Interviewer: The target is a ParE-like toxin domain-containing protein from Marinomonas, with this sequence: MTIQVKEHDAIPTHIQKKAWKEIYRLIANETRLRKWKALRCQRGMYRLRLNRNYRLVVAKESIRTGAYEIMKHSTFDKRFR

The starting nanobody is: QVQLVETGGGLVQPGGSLRLSCTASGYKIGAEIHNWVRQAPGKGLEWLSGIMGDDDSKYYVDSVKGRFTISRDNAKNTLYLQMNSLQPDDTAVYFCARQWGGGGYYNLLKYWGQGTQVTVSS

A model of the two together, with the target as the first chain:
């Protein structure tokens, strides 16, 4: 059971680190999924704004066992409209 | 050549304590993210704790919060897990793992040690 992050864009190091911190906070029960927003068109999918330019996405069932996806906001809009 | 070596396991009675060490070679642990995981007999890997590089933030699975403490000593290139209030359910092989720094797809690759056995029994 191992968590991975798939990068869809070139991601700056400080954003990669912020993503892993938020992942750890979620799997350690130090934050709640309600801080993340559910995607309207893809049920069970959640996203978090890492800043104005970057998004982190996960399926609810994958939070502890699967892949997160990290991308630019523009890439997110194309993939999850 | 990157290697991680876990030490400090052993047999302890319930309520006892152990400190595990993980010495890294071939790279410096200081700015990188590291984890402790364990595998109990007949079970899959369980993530226990992680430590962030730059800000030293520490995270724990609920079952070990308050009992286990992750830390590192950059001068010795060594990661630690202090384990207190040990119970029989903590019996497992314990591994330290280097998180792959450039992408999530590489987290699972060959940067695990051979593990150290912890047995909690009367």

All structures and binding effects here are computed predictions, not measurements.

The first swap is N to T at position 107, numbering sequentially along the binder. This CDR3 asparagine grazes target I3, Q4 and W20. In which direction does it push binding?

Designer: Nowhere; predicted binding stays put. Threonine only brushes target T2, I3 and Q4. The starting nanobody remains the baseline until a design beats it.

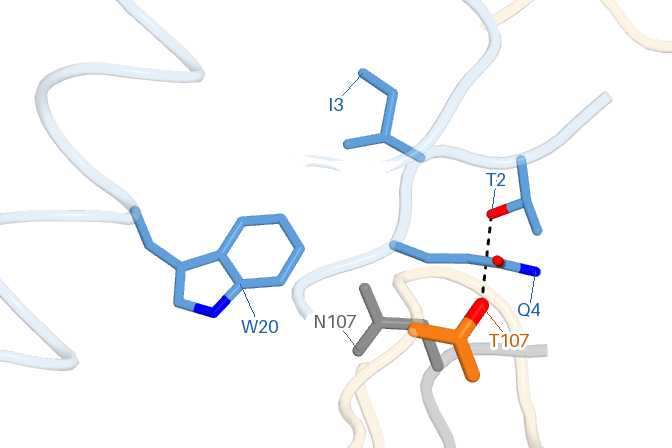
N to T at position 107, with the old side chain gray, the new orange, and target T2, I3, Q4 and W20 blue. The close-ups each come from a single predicted structure, whose polar contacts are dashed; only those that persist from model to model count as bonds in the text.

Interviewer: Would L to D at position 108 hurt? That CDR3 leucine has no lasting target contact.

Designer: Yes, it's predicted to hurt. Aspartate skims target T2, I3 and Q4, while binder Q99 gains packing against target Y24. A charge may be unwelcome beside the hydrophobic I3.

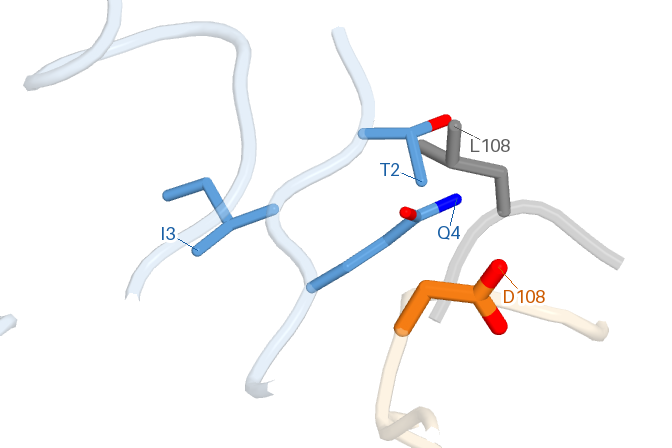
L to D at position 108 near target T2, I3 and Q4, with the old binder overlaid on the new pose.

Interviewer: Take G to H at 101, G to L at 102 and N to G at 107. Only the asparagine touches the target, lightly. Does this design bind less or more avidly?

Designer: About equally, as modelled. Binder H101 grazes target E7, L102 stays clear, and G107 keeps the same faint contacts, so apparently little is gained or lost.

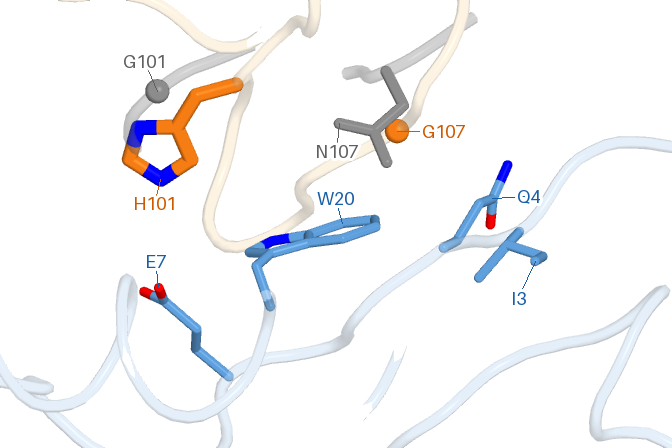
N to G at 107 and G to H at 101, with target I3, Q4, E7 and W20.

Interviewer: Next come D to E at 55, G to L at 104 and L to P at 108. Binder D55, in CDR2, forms a salt bridge with target K21, G104 brushes target V5, and L108 is unengaged. Improvement or liability?

Designer: A large predicted liability, with no reliable bound arrangement. Proline might distort CDR3, or glutamate misplace the bridge, but the swaps can't be separated.

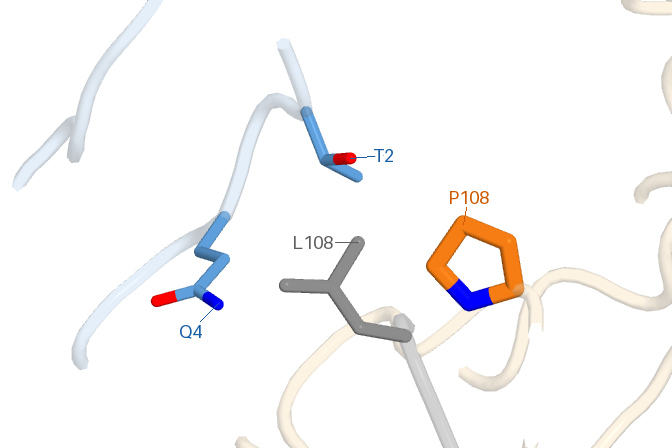
L to P at position 108, overlaid on the baseline pose near target T2 and Q4.

Interviewer: Does N to S at position 107, replacing that lightly touching asparagine, improve or worsen binding?

Designer: Neither; the prediction is neutral. Serine grazes target T2, I3, Q4 and W20, suggesting a loose, tolerant spot.

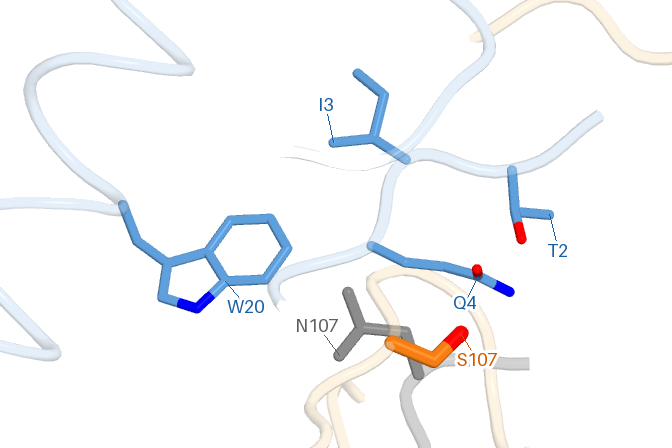
N to S at position 107, with target T2, I3, Q4 and W20.

Interviewer: Consider K to W at 58, G to H at 102 and Y to D at 105. Only binder Y105 engages, resting against target K6. Which way does binding move?

Designer: It's predicted to hold level. Binder W58 and H102 stay clear, and D105 skims target Q4 and V5. The tyrosine's packing seems dispensable.

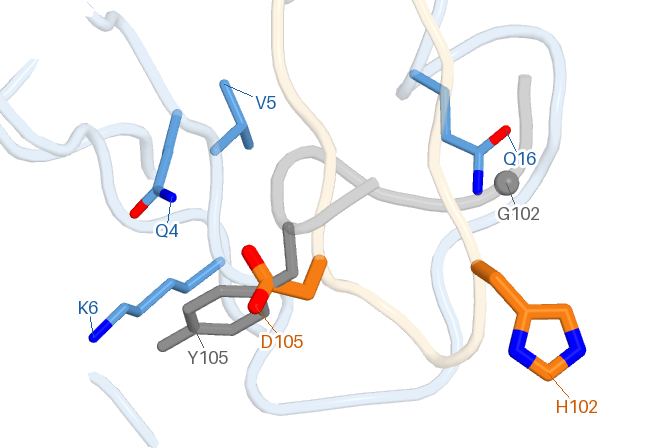
Y to D at 105 and G to H at 102, with target Q4, V5, K6 and Q16.

Interviewer: Would Y to K at position 59 hurt? This CDR2 tyrosine lies against target K21, Y24, R25 and E30.

Designer: Yes, it's predicted to hurt badly, and no convincing complex emerges. Lysine removes a broad ring and probably meets repulsion from target K21 and R25.

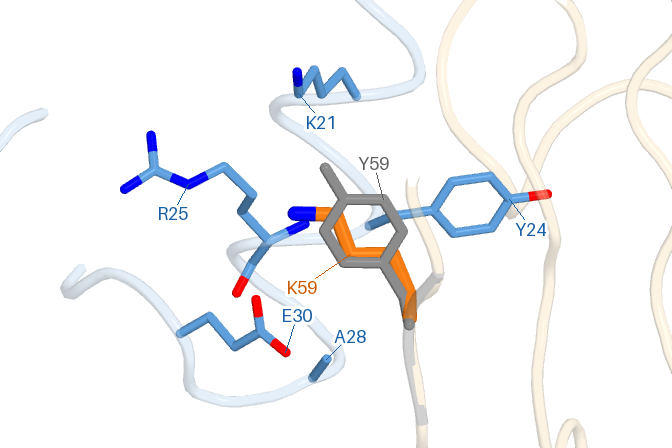
Y to K at position 59, overlaid on the baseline pose with target K21, Y24, R25, A28 and E30.

Interviewer: Now N to L at 35, D to N at 54 and Y to D at 59. Besides that ring, this replaces CDR1's hydrogen bond to target Y24 and CDR2's salt bridge and packing with target K17. Less or more avid?

Designer: Far less, by prediction, with no dependable pose. Both charges at 59 accompany large losses, which points toward the missing ring, though the other swaps may contribute.

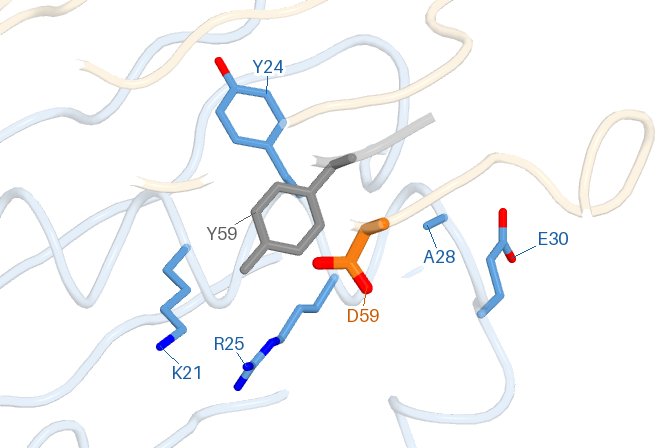
Y to D at position 59, with target K21, Y24, R25, A28 and E30.

Interviewer: What of D to E at 54, K to G at 58 and G to T at 103? Only binder D54 has a steady partner, target K17. Improvement or liability?

Designer: A severe liability in the prediction, which can't place the binder confidently. The charge survives, so side-chain length or altered loop flexibility may matter.

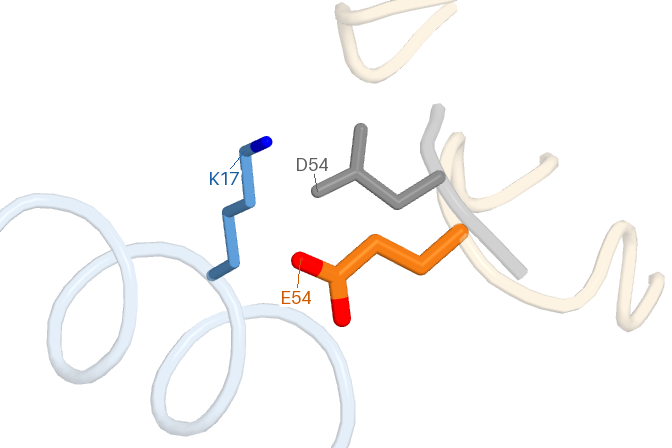
D to E at position 54, with target K17.

Interviewer: Does K to H at position 58 improve or worsen binding? That CDR2 lysine has no regular target partner.

Designer: Neither; it's modelled as neutral. Histidine finds no partner either, which likely explains it.

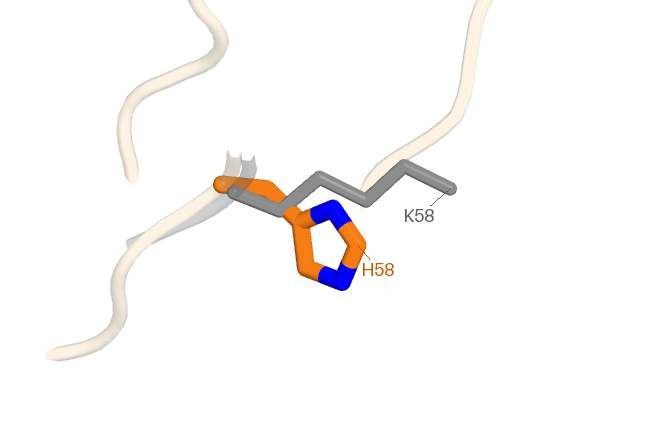
K to H at position 58, with no target residue close enough to draw.

Interviewer: In which direction does L to F at position 109 push binding? This CDR3 leucine makes no consistent target contact.

Designer: Upward, in the prediction, and this becomes the baseline. Phenylalanine settles against target M1 and T2; its larger ring probably reaches surface that leucine misses.

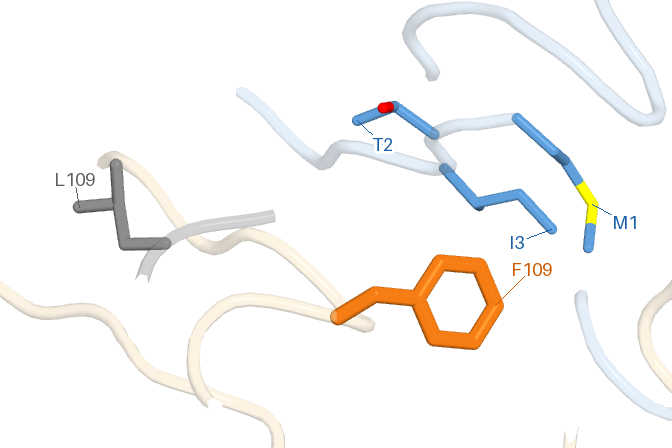
L to F at position 109 near target M1, T2 and I3, with the old binder overlaid on the new pose.

Interviewer: Would Y to L at position 106 hurt? This CDR3 tyrosine pairs backbones with target V5, leans on E7 and W20, and hydrogen-bonds to Q16.

Designer: Yes, it's expected to. Leucine keeps the pairing and contacts target Q16 and W20, but loses the Q16 bond and E7 packing, while contacts elsewhere shift. Hydrophobic bulk alone seems insufficient.

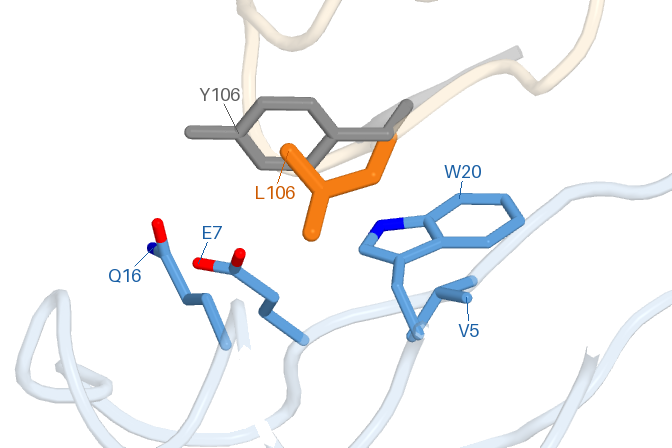
Y to L at position 106, with target V5, E7, Q16 and W20.

Interviewer: With Y to H at position 106, replacing the same tyrosine, is binding less or more avid?

Designer: Less avid, as computed. Histidine keeps the contacts with target V5, E7 and W20 and hydrogen-bonds to E7, while binder N107 bonds to target Q4. Neither replacement bonds to target Q16, so tyrosine's reach may matter.

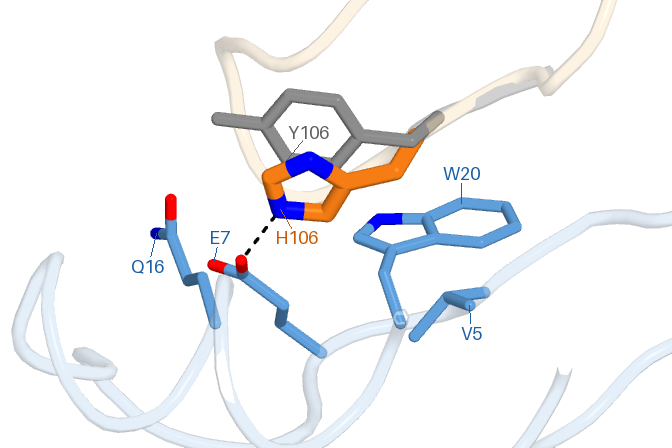
Y to H at position 106, with target V5, E7, Q16 and W20.

Interviewer: Take W to G at 100, Y to I at 105 and N to T at 107. In this baseline, binder W100 is unengaged, Y105 packs and hydrogen-bonds with target Q4, and N107 brushes target T2, I3 and Q4. Improvement or liability?

Designer: A predicted improvement, and all three join the baseline. Binder T107 hydrogen-bonds to target I3's backbone, I105 grazes target Q4, V5 and K6, and G100 stays clear. Framework L45 meets target M1, while binder Y106 loses its target Q16 bond and W20 packing. The loop may be reseating, but no single swap earns credit; threonine alone looks neutral in the starting nanobody.

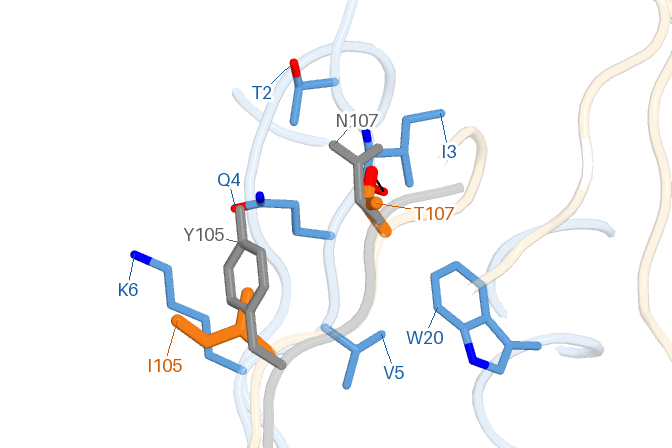
N to T at 107 and Y to I at 105, with target T2 through K6 and W20.

Interviewer: Now G to K at 104, T to A at 107 and F to M at 109. The old residues respectively pair backbones with target E7, bond to I3 and rest on M1. Better or worse?

Designer: Neither, by prediction, so the baseline stands. Lysine keeps the pairing, alanine loses the bond, and methionine disengages. New packing of binder D54 on target K17 and binder I105 on target Q4 may compensate.

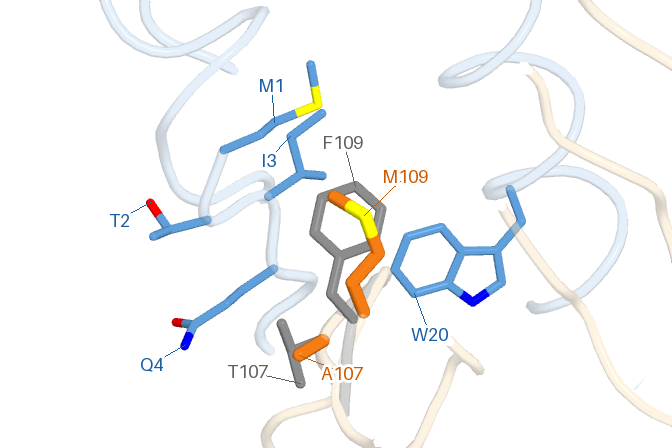
T to A at 107 and F to M at 109, with target M1 through Q4 and W20.

Interviewer: Which way does Q to V at position 99 push binding? This CDR3 glutamine sits against target W20.

Designer: Downward, as modelled. Valine still meets W20, but despite gains elsewhere, binder L45 and F109 lose target M1, and T107 loses its bond. The branched side chain may shift the loop's base.

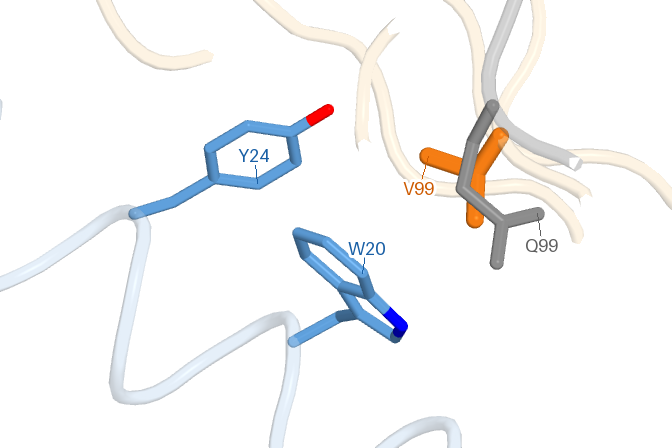
Q to V at position 99, with target W20 and Y24.

Interviewer: Would H to F at 34, I to K at 51 and Q to V at 99 hurt? Binder H34 in CDR1 and I51 in CDR2 graze target Y24, and Q99 rests on target W20.

Designer: Yes, they're predicted to. Phenylalanine and valine keep those contacts, lysine doesn't, and binder T107 again loses its bond. Valine could account for the decline, leaving the others' effects unclear.

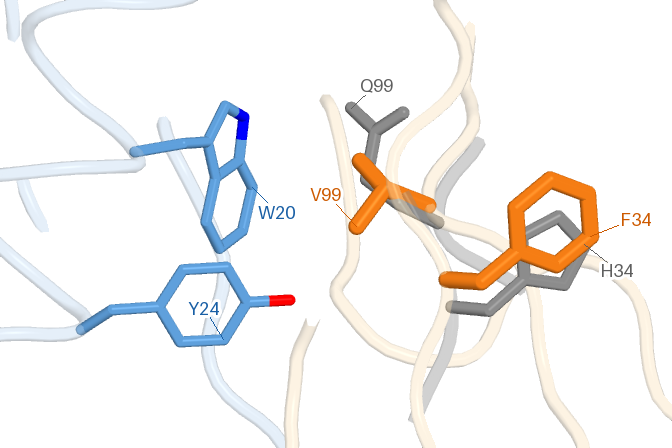
Q to V at 99 and H to F at 34, with target W20 and Y24.

Interviewer: Which design comes out best?

Designer: The one with W to G at 100, Y to I at 105, N to T at 107 and L to F at 109. It has a confidently modelled interface and is predicted to bind far better than the start: QVQLVETGGGLVQPGGSLRLSCTASGYKIGAEIHNWVRQAPGKGLEWLSGIMGDDDSKYYVDSVKGRFTISRDNAKNTLYLQMNSLQPDDTAVYFCARQGGGGGIYTLFKYWGQGTQVTVSS

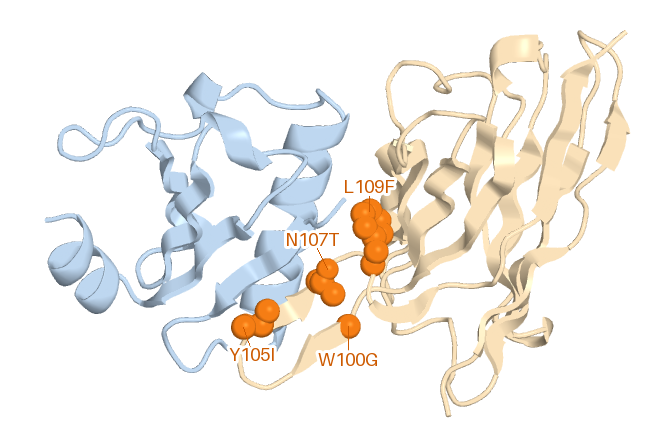
The final complex, with the target pale blue, the binder pale orange and the changed side chains as orange spheres.

Interviewer: What does this target want from a binder?

Designer: The predictions favor covering the target helix around W20 and Y24 with hydrophobic and aromatic side chains: binder I33, W47, M52 and Y59, supported by polar N35 and Q99. Aspartates at 54 and 55 meet target K17 and K21, while framework D62 and K65 hydrogen-bond to target N29 and A28.

They also favor CDR3 running along the target's first strand, with binder G104, Y106 and L108 pairing backbones with target E7, V5 and I3. Tyrosine is preferred at 106. Threonine at 107 adds a hydrogen bond, and an aromatic at 109 joins framework V37, L45 and W47 around target M1, though neither seems indispensable.

They disfavor charges at 59, aspartate at 108, valine at 99, and leucine or histidine at 106. Changes at 35, 54 or 55 and proline at 108 are suspect, but appear only alongside other swaps.